A valine on an exposed strand of the target, large ribosomal subunit protein uL6, lay where both a helix and a strand of a 79-residue minibinder met its surface.

Target sequence: MKQIVVNQTVKIPEGLTVTAKSRQVTVKGPRGVLKRSFKHLALDIRMVNPRLLKVEKWFGTKKELAAVRTVCSHIENMLKGVTKGFLYKMRAVYAHFPINCVTTENNSVIEVRNFLGEKYIRRVRMAPGVTVTNSTKQKDELIVEGNSIEDVSRSAASPTVRPQ

Starting binder: GSEEFLRKMEREHRRMMREIRSPRARRRARRRFRRLKRRYRRMVRRHGDDDDMDGLVVLMAKPVYPGDDEAPFYSLIEP

Predicted structure:
Amino acid sequence: MKQIVVNQTVKIPEGLTVTAKSRQVTVKGPRGVLKRSFKHLALDIRMVNPRLLKVEKWFGTKKELAAVRTVCSHIENMLKGVTKGFLYKMRAVYAHFPINCVTTENNSVIEVRNFLGEKYIRRVRMAPGVTVTNSTKQKDELIVEGNSIEDVSRSAASPTVRPQ
Amino acid sequence: GSEEFLRKMEREHRRMMREIRSPRARRRARRRFRRLKRRYRRMVRRHGDDDDMDGLVVLMAKPVYPGDDEAPFYSLIEP
Repeated sequence: MKQIVVNQTVKIPEGLTVTAKSRQVTVKGPRGVLKRSFKHLALDIRMVNPRLLKVEKWFGTKKELAAVRTVCSHIENMLKGVTKGFLYKMRAVYAHFPINCVTTENNSVIEVRNFLGEKYIRRVRMAPGVTVTNSTKQKDELIVEGNSIEDVSRSAASPTVRPQ
Repeated sequence: GSEEFLRKMEREHRRMMREIRSPRARRRARRRFRRLKRRYRRMVRRHGDDDDMDGLVVLMAKPVYPGDDEAPFYSLIEP
């Protein structure tokens, strides 16, 4: 069943600047600027005023109406990204041989090193704008951070392994 | 072996789940962990307990910011 309209708003905190045109959203904040396109979705994104953004769809299917909520969540994550950023703590669980994770290439690569052999050195490259460091408080812990949740999660969830 | 590694993964998953309070985040974490286990089981069926499987690593990324509403990510690193 189609509904006549579904809409949802996102409040913009003071200190942040948001623009929305042609389903392209730009967010400026203390940590930087994030841009994201939602042109793949047939919905309306506009600024009601400088402090309020609205996402809506008229006469949409169930899937299209669910996208309104999803877009709002993405925009809220952009607001969080330019304000506080996103930080993940990573740990490795190994099958048999103890491993060591070191950061290389100016905090852009994780090397997963096997205790007994360099044959198993795997390299995980972070997305642009994402950094990885070794934790100072726990030796088996890595800290991954950046402004874009998509880039940070992509770096943590689906790493690119370089050939040996 | 393969059962020991799965138990290690489950143990660490349970540790992270104790710190996740949001129902939405907990559901996403369970779904992501089930997908990780399915991928691992497919690898075990394909390769068995050969030496390449001894080099498997899972990276478990726990969110600190933005807090309660985000779920962990799990990455399986093949040898």

That valine was V93. The binder's first helix covered it, its first strand paired with the target backbone there, and its second strand reached from target Y88 to R122. All structures and effects on binding described here came from computation, and none was measured.

## E78P near the C-terminus

Binder E78, in the terminal loop, made a backbone hydrogen bond to target R122. With proline in its place, predicted affinity was about that of the start, which remained the running best. The bond survived, presumably through the carbonyl that proline retains, although binder L56 lost its backbone bond to target A95.

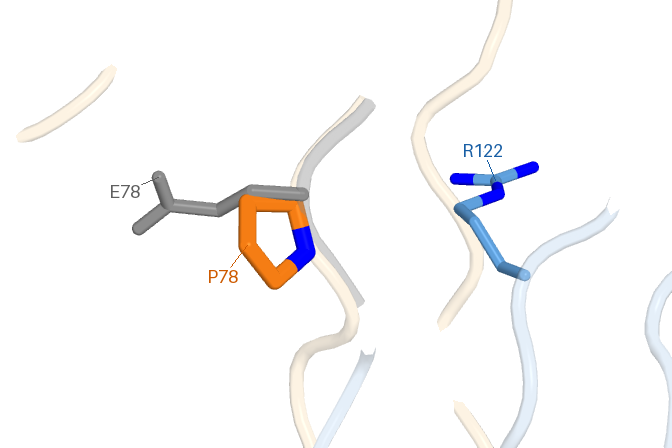
E78P beside target R122, with the old side chain gray, the new one orange and the target blue. The close-ups each come from a single predicted structure, whose polar contacts are dashed; some don't hold up in repeat predictions, and the text doesn't count them.

## S75F in the second strand

Binder S75 hydrogen-bonded to the backbone of target A156 and A157 and rested against the latter. S75F was neither favored nor disfavored by the calculation. The ring met target M90, V124, S155 and A156, so new packing may have just offset the lost hydrogen bonds.

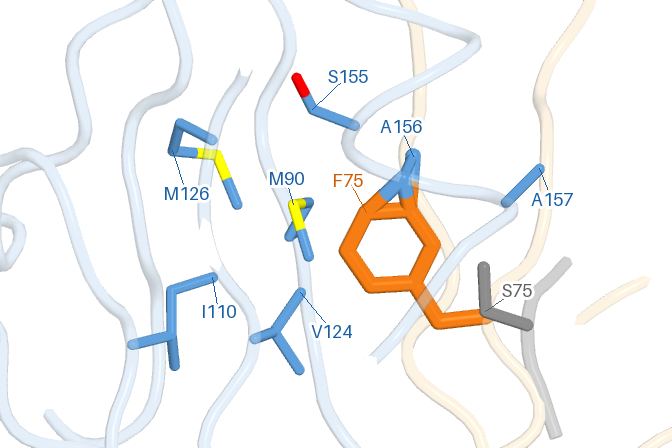
S75F among target M90, V124, S155, A156 and A157.

## M53V in the third helix

M53V shortened a binder side chain that only grazed target A95. Predicted affinity hardly moved. Valine was equally peripheral, suggesting that this position contributed little.

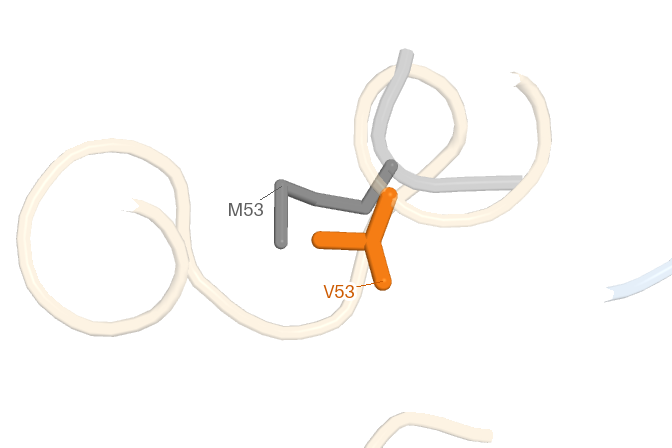
M53V, with no target residue near enough to be drawn.

## V58Q in the first strand

Binder V58 paired with target V93, backbone to backbone. The glutamine mutant had lower predicted affinity. The binder shifted, Q58 merely brushed target R91, and the backbone bonds to target V93 and A95 disappeared. Valine's β-branched side chain suits a strand and may have helped hold this one in place.

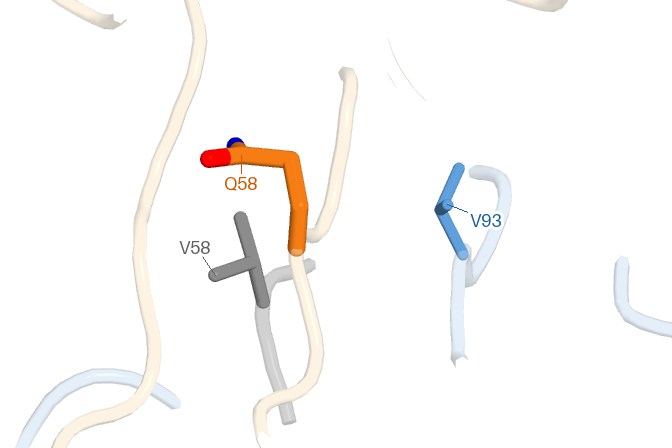
V58Q next to target V93.

## L56D before the first strand

L56D put a charge at a binder loop position whose backbone bonded to that of target A95. Predicted affinity stayed level. Aspartate kept the bond, which needs no particular side chain, and elsewhere binder R15 was no longer near the like charge of target R91.

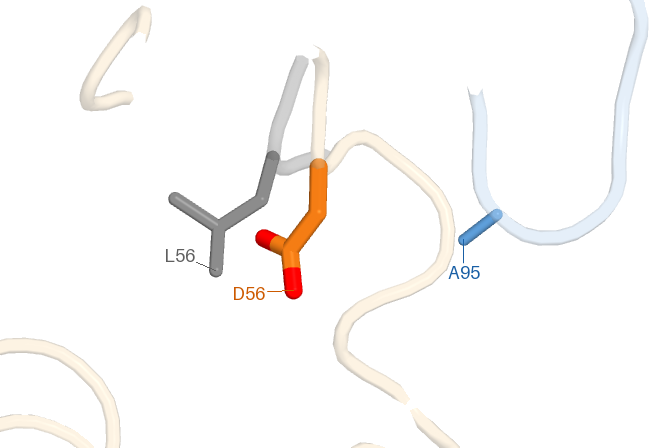
L56D next to target A95.

## F73P in the second strand

The ring of binder F73 lay against target Y88, S153 and A157. F73P was disfavored by the calculation. Proline touched target Y88, A156 and A157, while hydrogen bonds to target A95 and R122 were lost elsewhere. Removing the ring and constraining the strand could both have contributed.

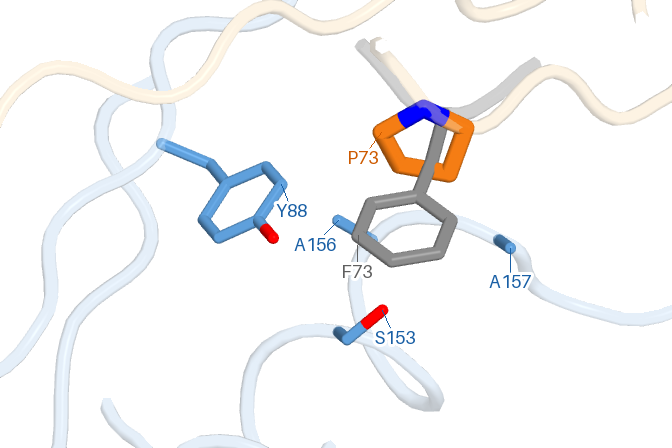
F73P with target Y88, S153, A156 and A157.

## L56A before the first strand

L56A trimmed the binder leucine that was backbone-bonded to target A95. Predicted affinity was higher, and this mutant became the running best. Alanine made the same bond, so the contacts did not explain the gain. Since aspartate had been neutral, simply removing leucine was apparently not enough.

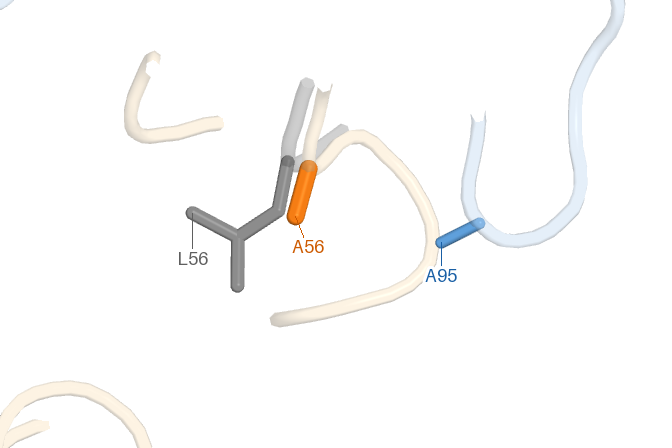
L56A beside target A95.

## L59F in the first strand

Binder L59 sat against target M90 and A92. Enlarging it to phenylalanine left predicted affinity about the same, and leucine stayed. The ring also reached target C101, V112 and L142, but leucine may already have filled this hydrophobic patch adequately.

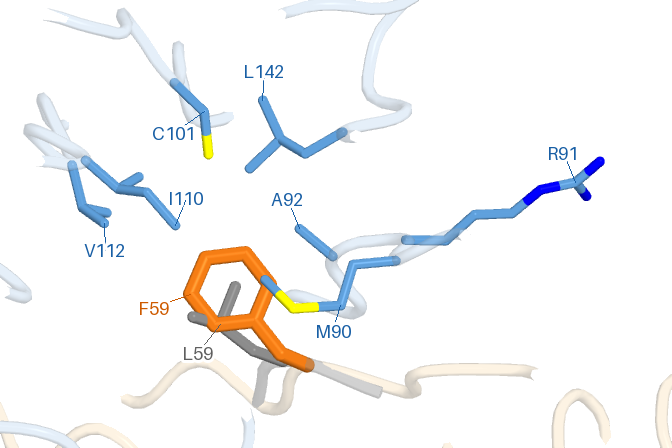
L59F among target M90, A92, C101, V112 and L142.

## E78P alongside A56

E78P was applied to the running best, in which the binder's E78 backbone still bonded to target R122. The calculation showed no clear preference. Proline preserved the bond, suggesting that the glutamate side chain was dispensable.

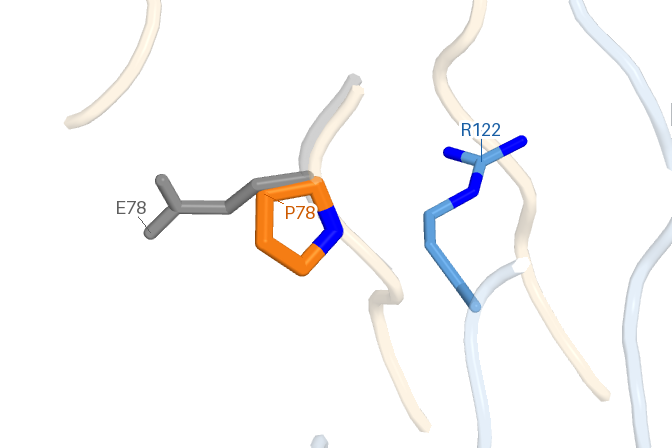
E78P near target R122.

## G55A in the third helix

G55A added a methyl group where the binder backbone bonded to target R122. Predicted affinity was essentially unchanged. Alanine kept that bond and touched target Y120, which also gained a hydrogen bond from binder D52. Backbone bonds to target A95 and H96 were lost, perhaps cancelling these gains.

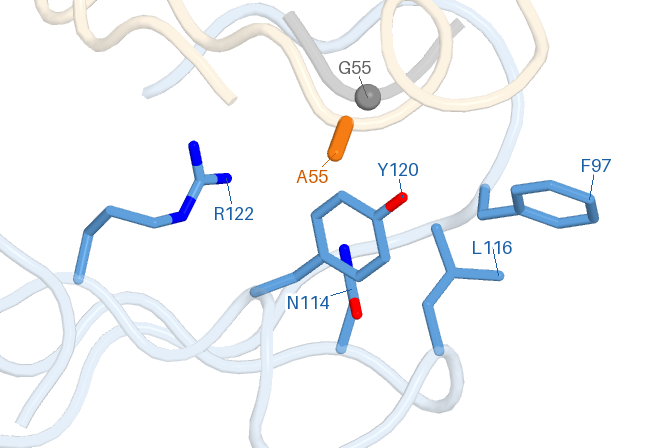
G55A with target F97, Y120 and R122.

## E70K between the strands

Binder E70 made only glancing contact with target N77, Y88 and I149. Reversing its charge with lysine had little effect on predicted affinity. K70 just skimmed target N77, so neither charge seemed strongly engaged in this arrangement of the loop.

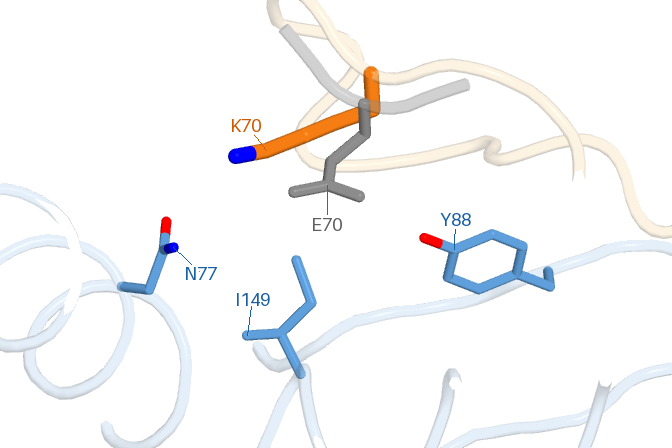
E70K near target N77, Y88 and I149.

## E12A in the first helix

Binder E12 leaned on target V93. The alanine mutant roughly matched the running best in predicted affinity. It scarcely reached the valine, but neighboring binder residues probably provided enough cover.

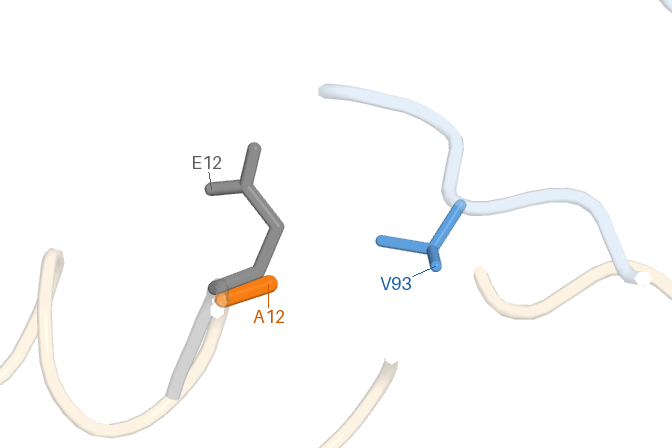
E12A beside target V93.

## F5I in the first helix

F5I replaced a binder ring spanning target V93, Y94 and A95. Predicted affinity held steady. Isoleucine retained target Y94 and A95, and binder E4 came against A95, although backbone bonds to target A95 and H96 disappeared. The ring itself seemed unnecessary.

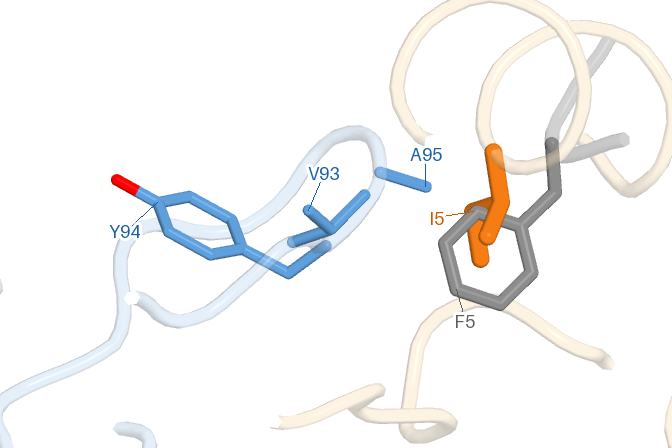
F5I with target V93, Y94 and A95.

## S75I in the second strand

In the running best, binder S75 hydrogen-bonded to the backbone of target A156 and S158. S75I was favored by the calculation and was carried forward with L56A. Isoleucine settled against target V124, while binder V57, E70 and F73 gained contact with target Y94, F86 and M90, respectively.

Phenylalanine had been neutral here, albeit in the starting binder, so hydrophobicity alone was an unlikely explanation. A more compact, β-branched side chain may have suited both the strand and the available space.

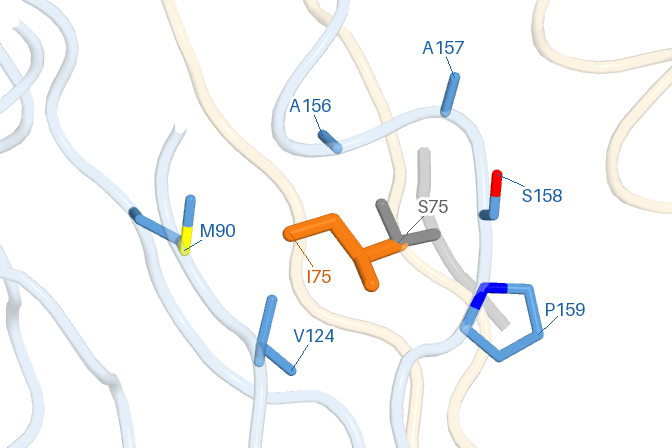
S75I among target M90, V124, A156 and S158.

## E78P alongside A56 and I75

With both accepted edits present, proline replaced binder E78, still backbone-bonded to target R122. Predicted affinity was again similar, and glutamate stayed. That bond persisted, while the binder lost backbone bonds to target A95 and H96 and contact with F97, at no evident cost.

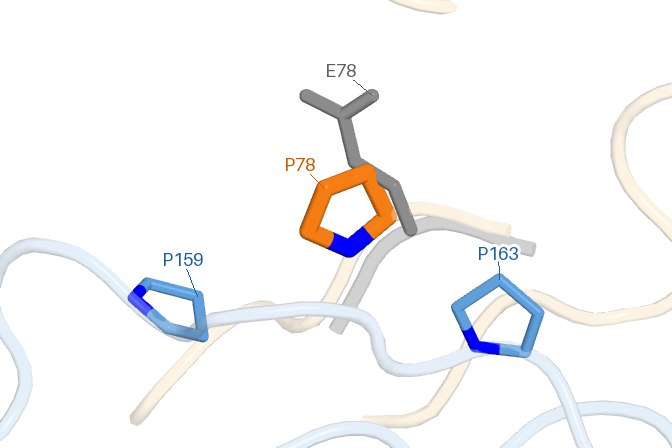
E78P with target P159 and P163.

## M60I in the first strand

Binder M60 paired with the backbone of target R91 and laid its side chain on target V93. M60I made no appreciable difference to predicted affinity. Isoleucine reproduced both interactions, which probably made the residues interchangeable.

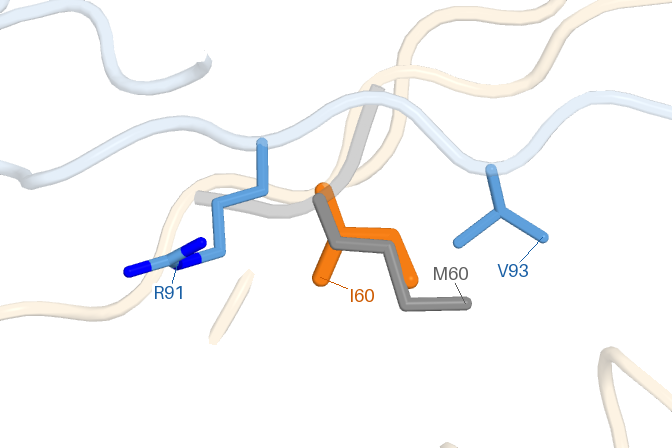
M60I beside target R91 and V93.

## L59S in the first strand

L59S put a small polar residue where the binder's leucine contacted target M90 and A92. Predicted affinity was far lower. Serine hardly reached either, and binder A61 and F73 also lost contact with target M90. Together with the tolerated phenylalanine, this suggested that hydrophobic bulk here supported a whole cluster of contacts.

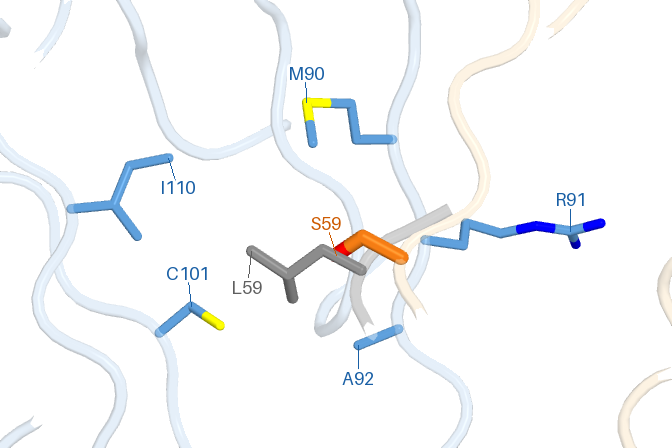
L59S among target M90, A92, C101 and I110.

## Y65D between the strands

Binder Y65 rested on target L87 and shared a backbone hydrogen bond with it. The aspartate mutant had higher predicted affinity and became the running best. D65 only grazed target K80, and binder P66 left target K80 and F86. However, binder D69 gained a hydrogen bond to target N77, as did the backbone of binder A71 to target Y88. The benefit probably came from a rearranged loop more than from aspartate's own contacts.

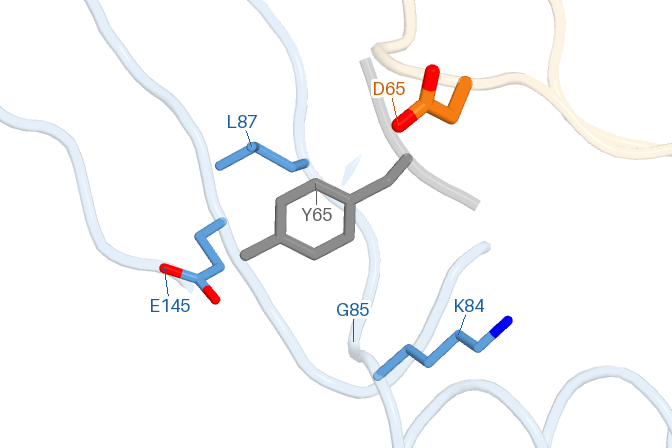
Y65D near target K84, G85, L87 and E145.

## What the target wanted

The best design overall combined L56A, S75I and Y65D. Its predicted affinity was far higher than that of the start, and its interface was modelled with confidence.

Final binder: GSEEFLRKMEREHRRMMREIRSPRARRRARRRFRRLKRRYRRMVRRHGDDDDMDGAVVLMAKPVDPGDDEAPFYILIEP

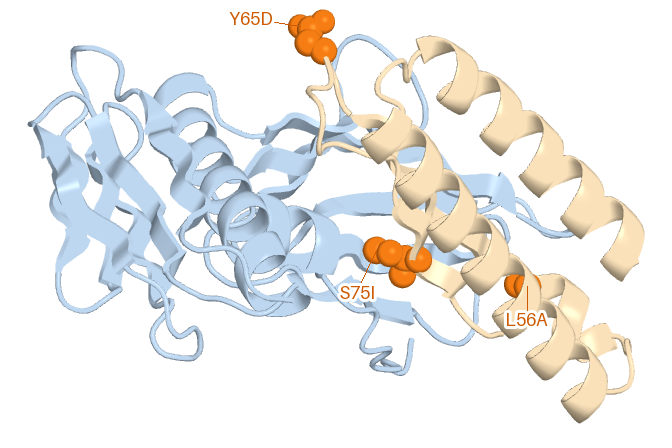
The final complex, with the target pale blue, the binder pale orange and side chains that differ from the start as orange spheres.

The predictions favored a binder whose residues 58 to 64 paired with the target backbone from V93 to L87. Along that stretch, they preferred strand-forming valine to glutamine at binder position 58, and a large hydrophobic residue, leucine or phenylalanine, at 59 against target M90 and A92. In the binder's second strand, they favored phenylalanine at 73 against target Y88 and isoleucine at 75 against target V124.

In the binder's loops, the calculation preferred alanine at 56 and aspartate at 65, probably for indirect reasons, while the helix positions tested were tolerant. The choices to avoid were a small polar residue at 59 above all, along with glutamine at 58 and proline at 73. Larger side chains that simply touched more of the target did not necessarily raise predicted affinity.